User: The target is a type II toxin-antitoxin system PemK/MazF family toxin from Microbispora; the sequence may be one domain of it.
Target sequence: MWWADVPYEDGPGHKVRPCVVLRTHRGGAEVLKITSQDRSDRSDHVEIPTRTWDPDADHNSFLDLTGPVRVPVSDFQDRAGTLDARVWRQVCRLHEITPN
Starting minibinder, 90 residues: SLLSPAEALREAERILDEVSGMSAEEIAEFAERPSMQRRLSRLAEAAVQSEELMNKIEKILAKLEGQPDVQLNFLIHFDKAEKAKKAAQQ

Here is the predicted structure of the unmutated complex.
């Protein structure tokens, strides 16, 4: 998981937020967005623990499993942490990534 | 800290040989090692100046498909080295 400057889903502009990297290429990567908004009612989101990588968090976050976005290398900031292996395998199945 | 082009190419060949002999589980464990991340990042400056080296590194990264954080870490170091080279030429 990485902090990166990611475009807003429904409008102009972008915001620094945590994301999961799917695929890389020379110049950038495709990522999935993480939101602090409660998405427990959605089947295309999965709840992930947040305090392991954001010590100021007071609740869990949700990984949007769909709608990957492209982020240039220069827009990545710090590594936030490691995604739980169970969630990563789910992401790999959905996006057809060899998990290694 | 700085590798000559020949030293960098030999190190890339060693890394490629190591990962080519590993199972998926071994690659995941290997990719989590800080020493592996340092070995790859040391190659970034040399890779800016050598397409042969960059081609070898890309083969290594292809073996690490399930480890995109490691791939991205290398690409960040490469981008910084490329920008530093351009700044030195001004």
């Amino acid at each position: 998981m990485w902090w990166a400057d990611v475009p807003y889903e429904d409008g102009p502009g972008h915001k620094v937020r945590p994301c999961v990297v799917l695929r890389t290429h020379r110049g950038g990567a495709e990522v999935l967005k993480i939101t602090s908004q409660d998405r427990s009612d959605r089947s295309d989101h999965v709840e992930i623990p947040t305090r392991t990588w954001d010590p100021d968090a007071d609740h869990n976050s949700f990984l949007d499993l769909t709608g990957p976005v492209r982020v240039p290398v220069s827009d990545f900031q710090d590594r936030a942490g490691t995604l739980d292996a169970r969630v990563w395998r789910q992401v790999c199945r959905l996006h057809e990534i060899t998990p290694n | 800290s700085l590798l000559s082009p020949a030293e960098a190419l030999r190190e890339a060949e060693r890394i490629l040989d190591e990962v080519s002999g590993m199972s998926a589980e071994e690659i995941a464990e290997f990719a989590e090692r800080p020493s592996m991340q340092r070995r790859l990042s040391r190659l970034a400056e040399a890779a800016v100046q050598s397409e042969e080296l960059m081609n070898k590194i890309e083969k290594i990264l292809a073996k690490l498909e399930g480890q995109p954080d490691v791939q991205l870490n290398f690409l960040i170091h490469f981008d910084k080295a490329e920008k530093a080279k351009k700044a030195a030429q001004q």
All the structures and binding effects discussed here come from computation; none has been measured. The first mutation is D69->N, in the binder's helix 5. What does D69 do, and what happens when it becomes asparagine?

Advisor: In the starting design, which is the first reference, binder D69 hydrogen-bonds to target W2, rests against the same residue, and forms a salt bridge with target R79. With N69, predicted binding is weaker, so the reference stays as it is. N69 keeps the hydrogen bond to W2 and still touches R79, but the salt bridge is gone. The likely reason is charge: asparagine is close to aspartate in size but is neutral, so it cannot pair with an arginine in the same way.

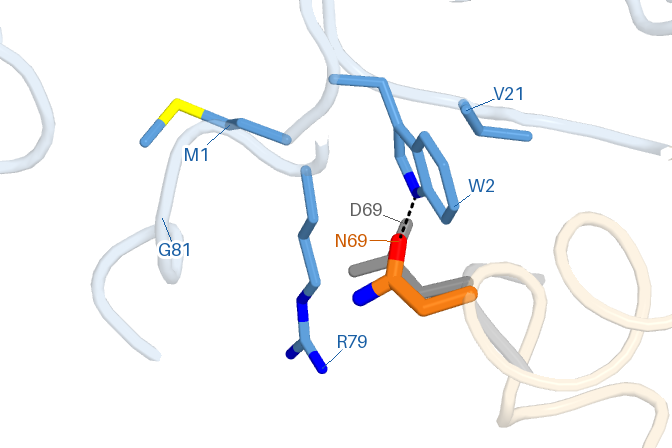
Close-up of D69->N, with the old side chain in gray, the new one in orange and target residues M1, W2, V21, R79 and G81 in blue. The close-ups each come from a single predicted structure, whose polar contacts are dashed; the text follows the consensus of the predictions, so the two can differ.

User: Next, L72->F, also in helix 5. What does the leucine touch, and does an aromatic ring do better there?

Advisor: L72 sits against two aromatic target residues, W2 and F76, so a ring might look like a natural partner. Yet the variant ranks far lower, and L72 is kept. The prediction no longer settles on a reliable placement of the binder, so there are no new contacts to read. Phenylalanine is bulkier and more rigid than leucine, and the space beside W2 and F76 may not admit it.

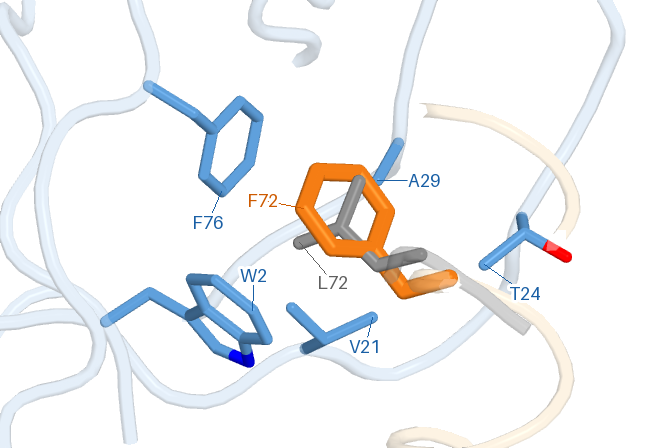
Close-up of L72->F, with target residues W2, V21, T24, A29 and F76.

User: What about Q37->K in helix 3?

Advisor: Q37 makes no lasting contact with the target, and the mutation swaps a neutral polar side chain for a positively charged one. The modelled interface deteriorates, and the reference is unchanged. K37 has no lasting target contact either, so the contacts do not explain the drop. One tentative thought is that the added positive charge is unwelcome on a side of the binder that faces target R79, which is also positive.

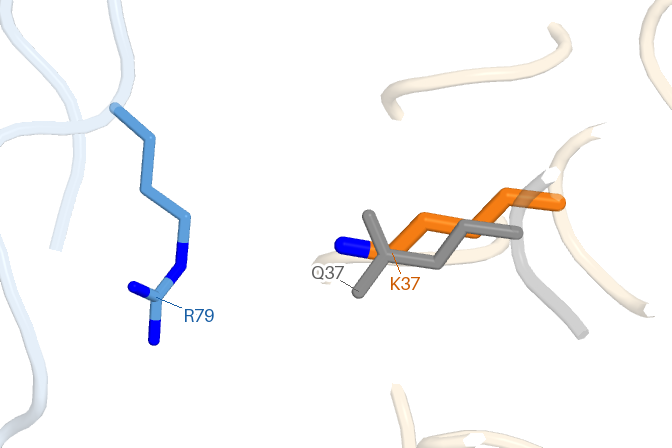
Close-up of Q37->K, with target residue R79.

User: And at the same position, Q37->S?

Advisor: This time the side chain becomes shorter but stays neutral and polar. Predicted binding holds level, and Q37 remains in the reference. S37, like the glutamine, has no steady partner on the target. That fits the idea that charge, rather than the loss of glutamine itself, is what hurts with lysine, though it does not prove it.

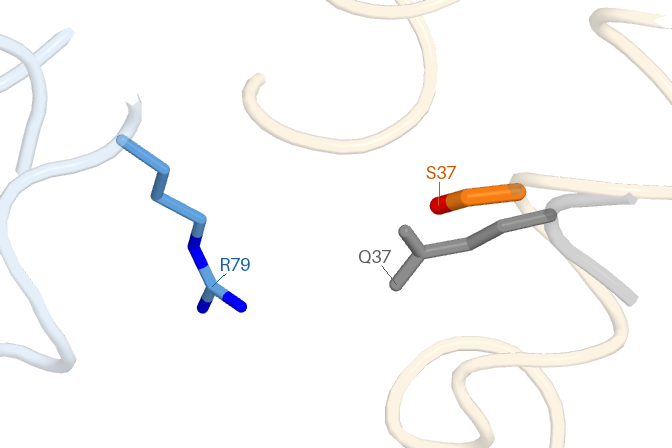
Close-up of Q37->S, with target residue R79.

User: A24->S in helix 2 adds a hydroxyl group. Does A24 matter to the interface?

Advisor: Only marginally: A24 just grazes target N100. The variant ranks about even with the reference, which is left alone. S24 grazes N100 as well, without a listed hydrogen bond. Serine is only slightly larger than alanine, so a small effect at the edge of the interface is unsurprising.

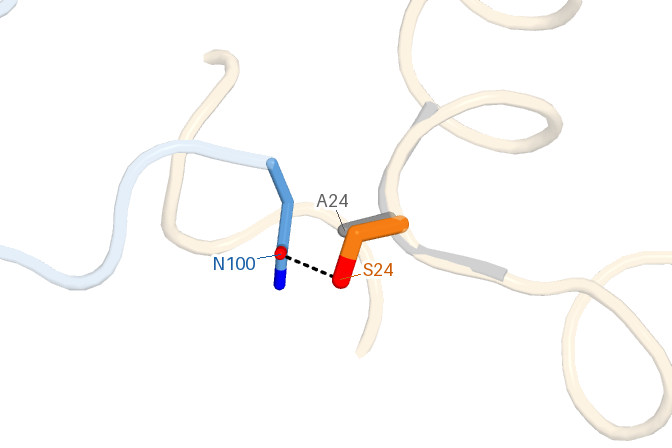
Close-up of A24->S, with target residue N100.

User: M54->E in helix 4 puts an acid close to target R26. What is there now, and does the charge help?

Advisor: M54 lies against R26, and the neighboring binder residue E58 already forms a salt bridge with that arginine. A second acid could seem attractive, but predicted binding is weaker with E54, and M54 stays. The new glutamate finds no steady contact with the target. The E58 salt bridge to R26 disappears too, as does D69's packing against W2. A plausible reading is that another negative charge near E58 disturbs an existing pairing without creating a new one.

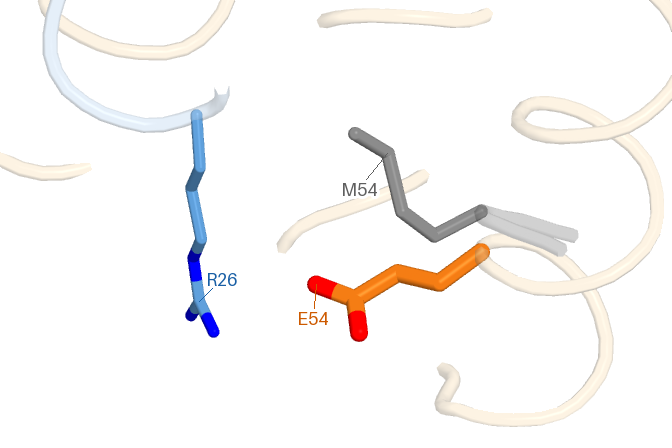
Close-up of M54->E, with target residue R26.

User: K63->V is further along helix 4. What does the lysine contribute?

Advisor: Little that is visible: K63 brushes target N100 and no more. Even so, the variant ranks lower, and K63 is retained. V63 has no steady target contact. Valine is shorter and uncharged, so it probably cannot reach N100, but the lost touch is so slight that it only weakly explains the result.

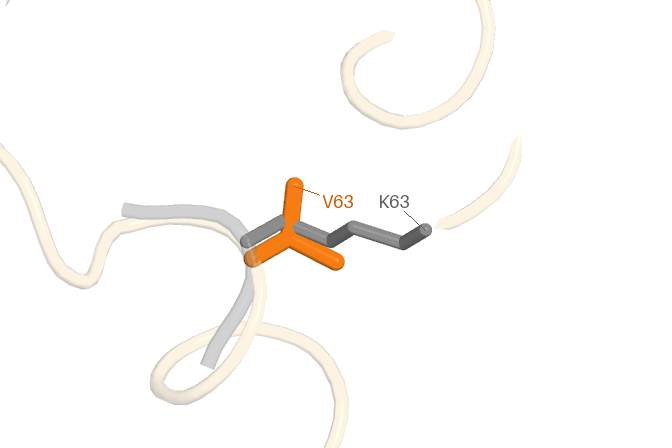
Close-up of K63->V, with no target residue near enough to be drawn.

User: L16->V is in helix 1. Does L16 meet the target at all?

Advisor: No, L16 has no steady target contact, and the mutation merely trims one nonpolar side chain to a smaller one. The modelled interface improves, so L16->V is carried forward and the reference now contains V16. V16 does not touch the target either; the changes are elsewhere. A28 now rests against target R79, N55 hydrogen-bonds to R26, and E65 hydrogen-bonds to T98, while P68 loses its contact with W88. The smaller side chain may let the binder settle a little differently, but that is an inference from indirect effects.

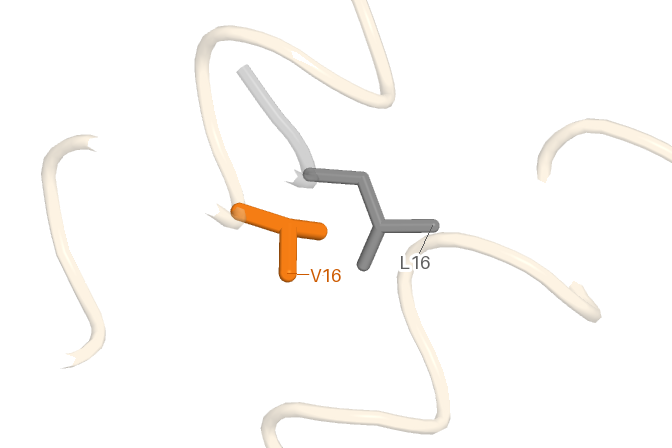
Close-up of L16->V, with the old binder laid onto the new pose and no target residue near enough to be drawn.

User: On this updated reference, A31->M in helix 2 goes the other way, from small to large. What happens?

Advisor: A31 has no steady target contact to lose. The variant ranks higher, and A31->M joins L16->V in the reference. M31 itself stays clear of the target, but P68 now reaches both L22 and W88, while A28 gives up its contact with R79. Methionine's larger nonpolar side chain may support the binder's own packing and so shift P68 indirectly; the contacts alone cannot confirm this.

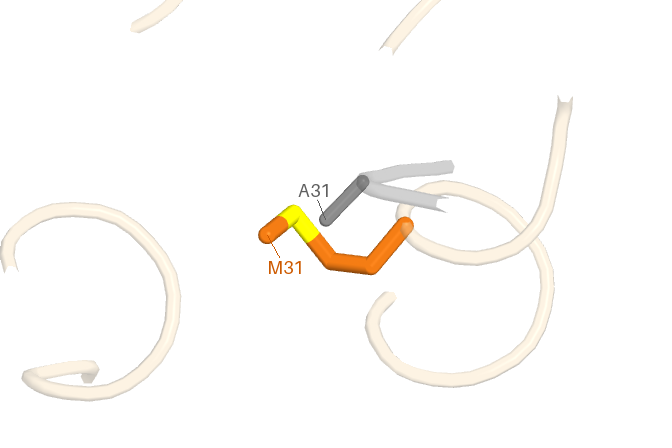
Close-up of A31->M, with no target residue near enough to be drawn.

User: L75->M in helix 5 keeps the residue nonpolar. What does L75 touch, and is methionine an equal substitute?

Advisor: In the current reference, L75 rests against target T24. Predicted binding becomes weaker with methionine, so L75 is kept. M75 loses the firm contact with T24 and only skims H25 and V73, and E58 no longer packs against R26. Methionine is longer and more flexible than the branched leucine, which may make it a looser fit beside T24.

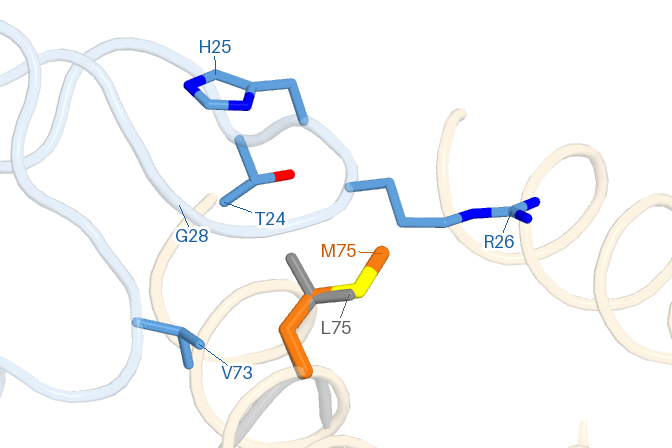
Close-up of L75->M, with target residues T24, H25, R26, G28 and V73.

User: E65->D, in the loop before helix 5, keeps the negative charge. What is E65's role?

Advisor: E65 hydrogen-bonds to target T98 and also lies against it. With aspartate the modelled interface deteriorates, and E65 remains. D65 has only faint contact with I97 and N100, and the interaction with T98 is gone. Since the charge is the same, length is the likely difference: aspartate is one carbon shorter and may not reach T98.

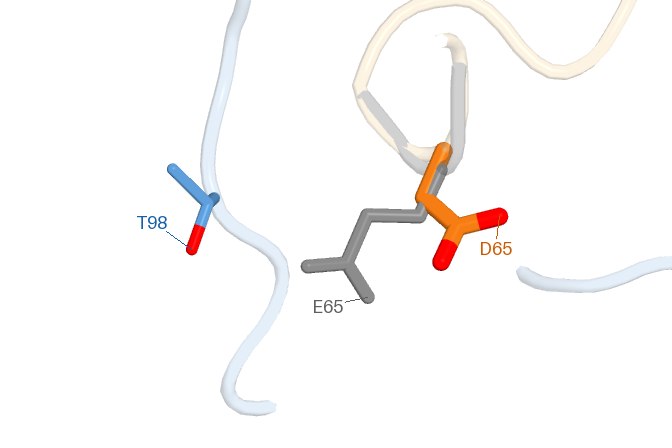
Close-up of E65->D, with target residue T98.

User: P68->Y puts a large aromatic residue at the start of helix 5. What would it replace?

Advisor: It replaces a compact proline that nestles against V21, L22 and W88 on the target. Despite tyrosine's greater reach, the variant ranks lower, and P68 is retained. Y68 touches V21, L22, R23, T24 and W88, and its side chain hydrogen-bonds to the backbone of L22. E25 also gains a hydrogen bond to T82, and A28 meets R79 again. Against that, G66 loses its backbone-to-backbone hydrogen bond with T98. Perhaps the bulky ring displaces the nearby loop, but the contact list on its own would not predict a loss.

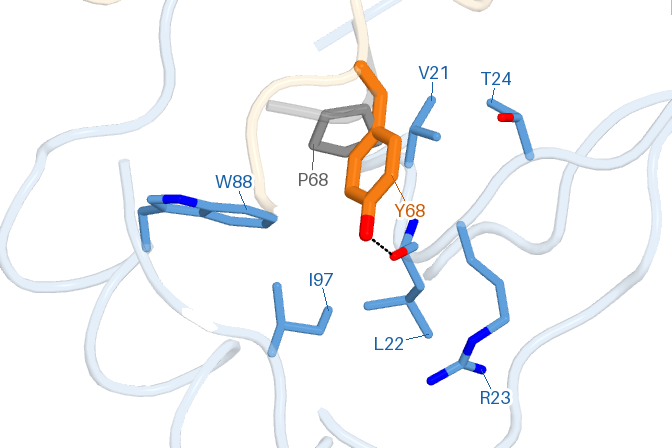
Close-up of P68->Y, with target residues V21, L22, R23, T24, W88 and I97.

User: L72->Y returns to the leucine beside W2 and F76, this time with a ring that carries a hydroxyl. Does that change the picture?

Advisor: The leucine's contacts with W2 and F76 are as before. Predicted binding is far weaker with tyrosine, and L72 stays. Again the model finds no dependable placement for the binder, so Y72's contacts cannot be judged. Tyrosine shares phenylalanine's bulky ring, which suggests that size is the problem here and that a polar group does not relieve it.

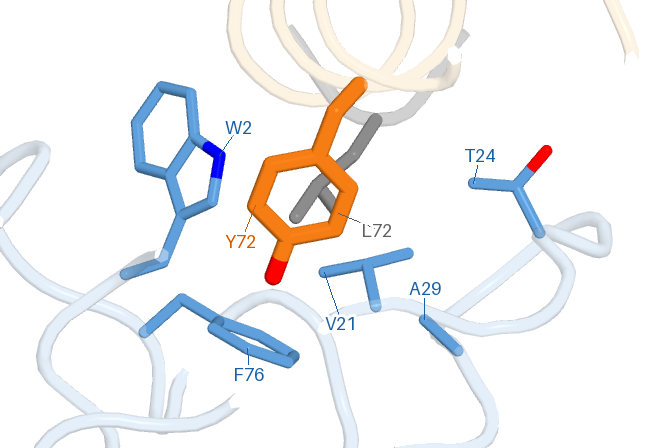
Close-up of L72->Y, with target residues W2, V21, T24, A29 and F76.

User: I27->G in helix 2 removes a whole side chain, and glycine usually loosens helices. Does I27 contact the target, and what is the outcome?

Advisor: I27 has no steady target contact. The variant ranks higher in spite of glycine's reputation, and I27->G is carried forward with L16->V and A31->M. G27 does not touch the target, but its surroundings change: M22 makes a hydrogen bond to N100 through its own backbone, E25 rests against T82, and A28 against R79. In exchange, M54 loses its contact with R26, E65 its hydrogen bond to T98, and N73 its contact with W2. Removing the bulk may let this part of the binder lie closer to the target, though gains and losses are mixed.

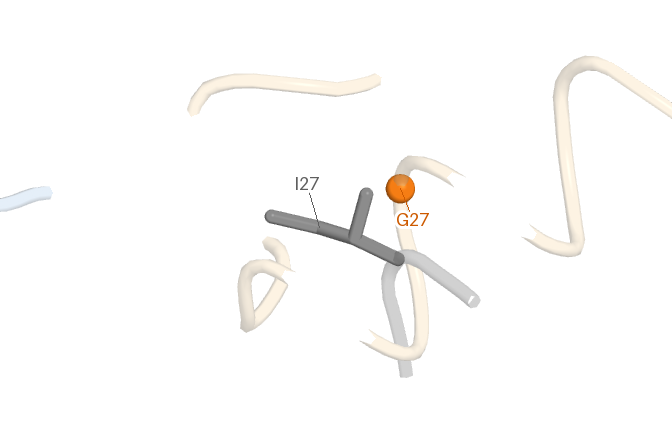
Close-up of I27->G, with no target residue near enough to be drawn.

User: With that reference, D79->A in helix 5 removes a charge. What does D79 do?

Advisor: D79 sits against target V73, a nonpolar residue that offers its charge no partner. Predicted binding is essentially unchanged, and D79 is left in place. A79 still touches V73, while the salt bridge between E32 and R79 drops out. Alanine preserves the one contact this position makes, which may be why so little changes.

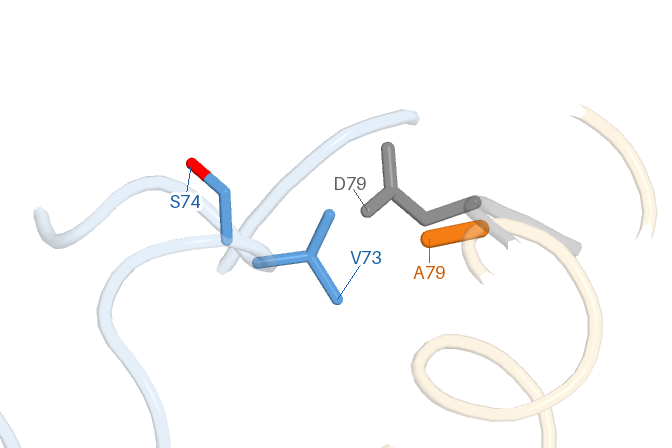
Close-up of D79->A, with target residues V73 and S74.

User: P68->S tries a small polar residue where proline meets V21, L22 and W88. Is small size enough?

Advisor: It appears not: the modelled interface deteriorates, and P68 is kept. S68 stays against V21 and its side chain hydrogen-bonds to that residue's backbone, but the contacts with L22 and W88 are lost. So is E65's hydrogen bond to the backbone of T98. Serine offers less nonpolar surface than proline, a likely handicap beside leucine and tryptophan.

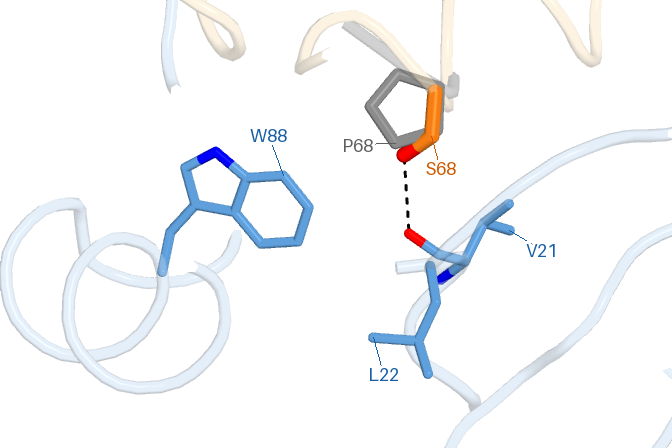
Close-up of P68->S, with target residues V21, L22 and W88.

User: D79->M offers V73 a long nonpolar side chain instead of an acid. Is that better than D79?

Advisor: The variant ranks on a par with the reference, so D79 remains. M79 touches both V73 and S74, N73 regains W2, and L75 reaches V73, but E32 again loses its salt bridge with R79. The added nonpolar contact and the lost charge pairing may offset each other.

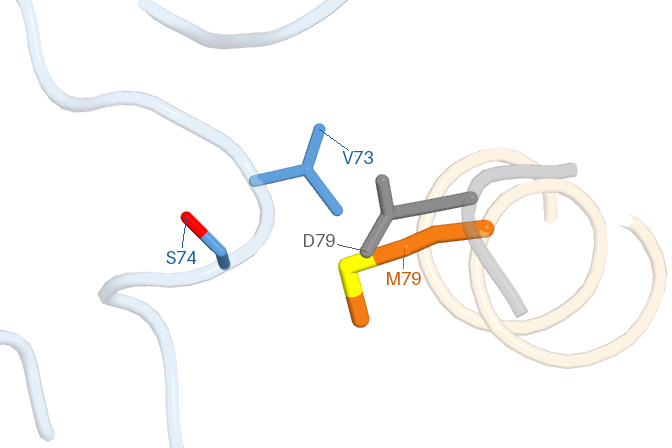
Close-up of D79->M, with target residues V73 and S74.

User: Finally, A28->S in helix 2. What does A28 touch, and does a hydroxyl help?

Advisor: A28 rests against target R79. With serine, predicted binding stays much the same, and A28 is kept. S28 hydrogen-bonds to R79 and N73 contacts W2, but the salt bridge between E32 and R79 is lost. One polar interaction with the arginine may simply be replacing another.

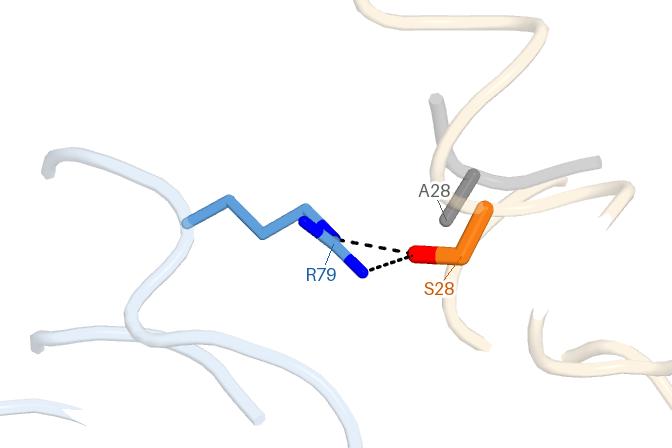
Close-up of A28->S, with target residue R79.

User: Which design is the overall best, then?

Advisor: It is the starting design with L16->V/A31->M/I27->G, and it ranks far higher than the start. Each of the three mutations raises the predicted ranking when added, and none of the new side chains touches the target.
Final design: SLLSPAEALREAERIVDEVSGMSAEEGAEFMERPSMQRRLSRLAEAAVQSEELMNKIEKILAKLEGQPDVQLNFLIHFDKAEKAKKAAQQ

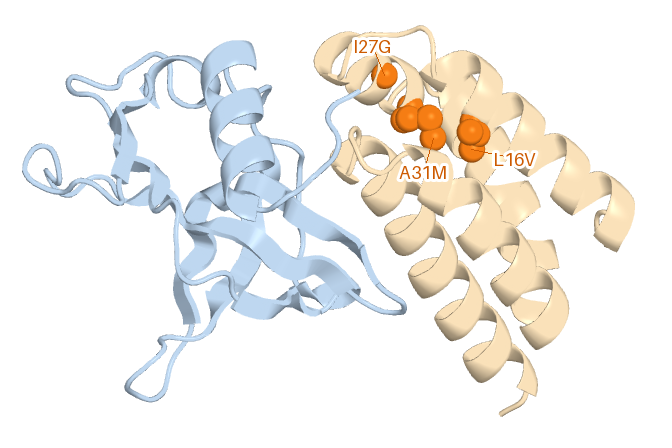
The whole final complex, with the target in pale blue, the binder in pale orange and the side chains that differ from the start as orange spheres.

User: What does this target want from a binder?

Advisor: The predictions favor a helix 5 that presents compact nonpolar side chains. L72 belongs between W2 and F76, where both aromatic replacements fare far worse. P68 suits V21, L22 and W88 better than either tyrosine or serine, so neither extra reach nor small size is enough. L75 beside T24 is preferred to methionine. I76, against W2 and V73, and Q71, hydrogen-bonded to T24, also belong to this surface, but no variant tests them.

Around it, polar and charged residues need the right length and place. Aspartate is favored over asparagine at 69, where it meets W2; its salt bridge with R79 is present at the start but absent from the final interface. Glutamate is favored over aspartate at 65, where it reaches T98. E51, E58 and N55 engage R26 in the final model, yet an additional acid at 54 is unfavorable in the starting design. E32 pairs with R79, but three variants lose that bridge and still rank level, so it does not look decisive alone.

Some positions are forgiving: 79 accepts alanine or methionine, and 24 and 28 accept serine. Position 37 tolerates serine but not lysine, and K63 is better kept than changed to valine. Residues away from the interface deserve attention too, since 16, 27 and 31 give the gains, for reasons the contacts only partly show. What to avoid, on these predictions, is a bulky ring at 72, the loss of proline at 68, a shortened acid at 65, and the assumption that more contacts always mean stronger predicted binding.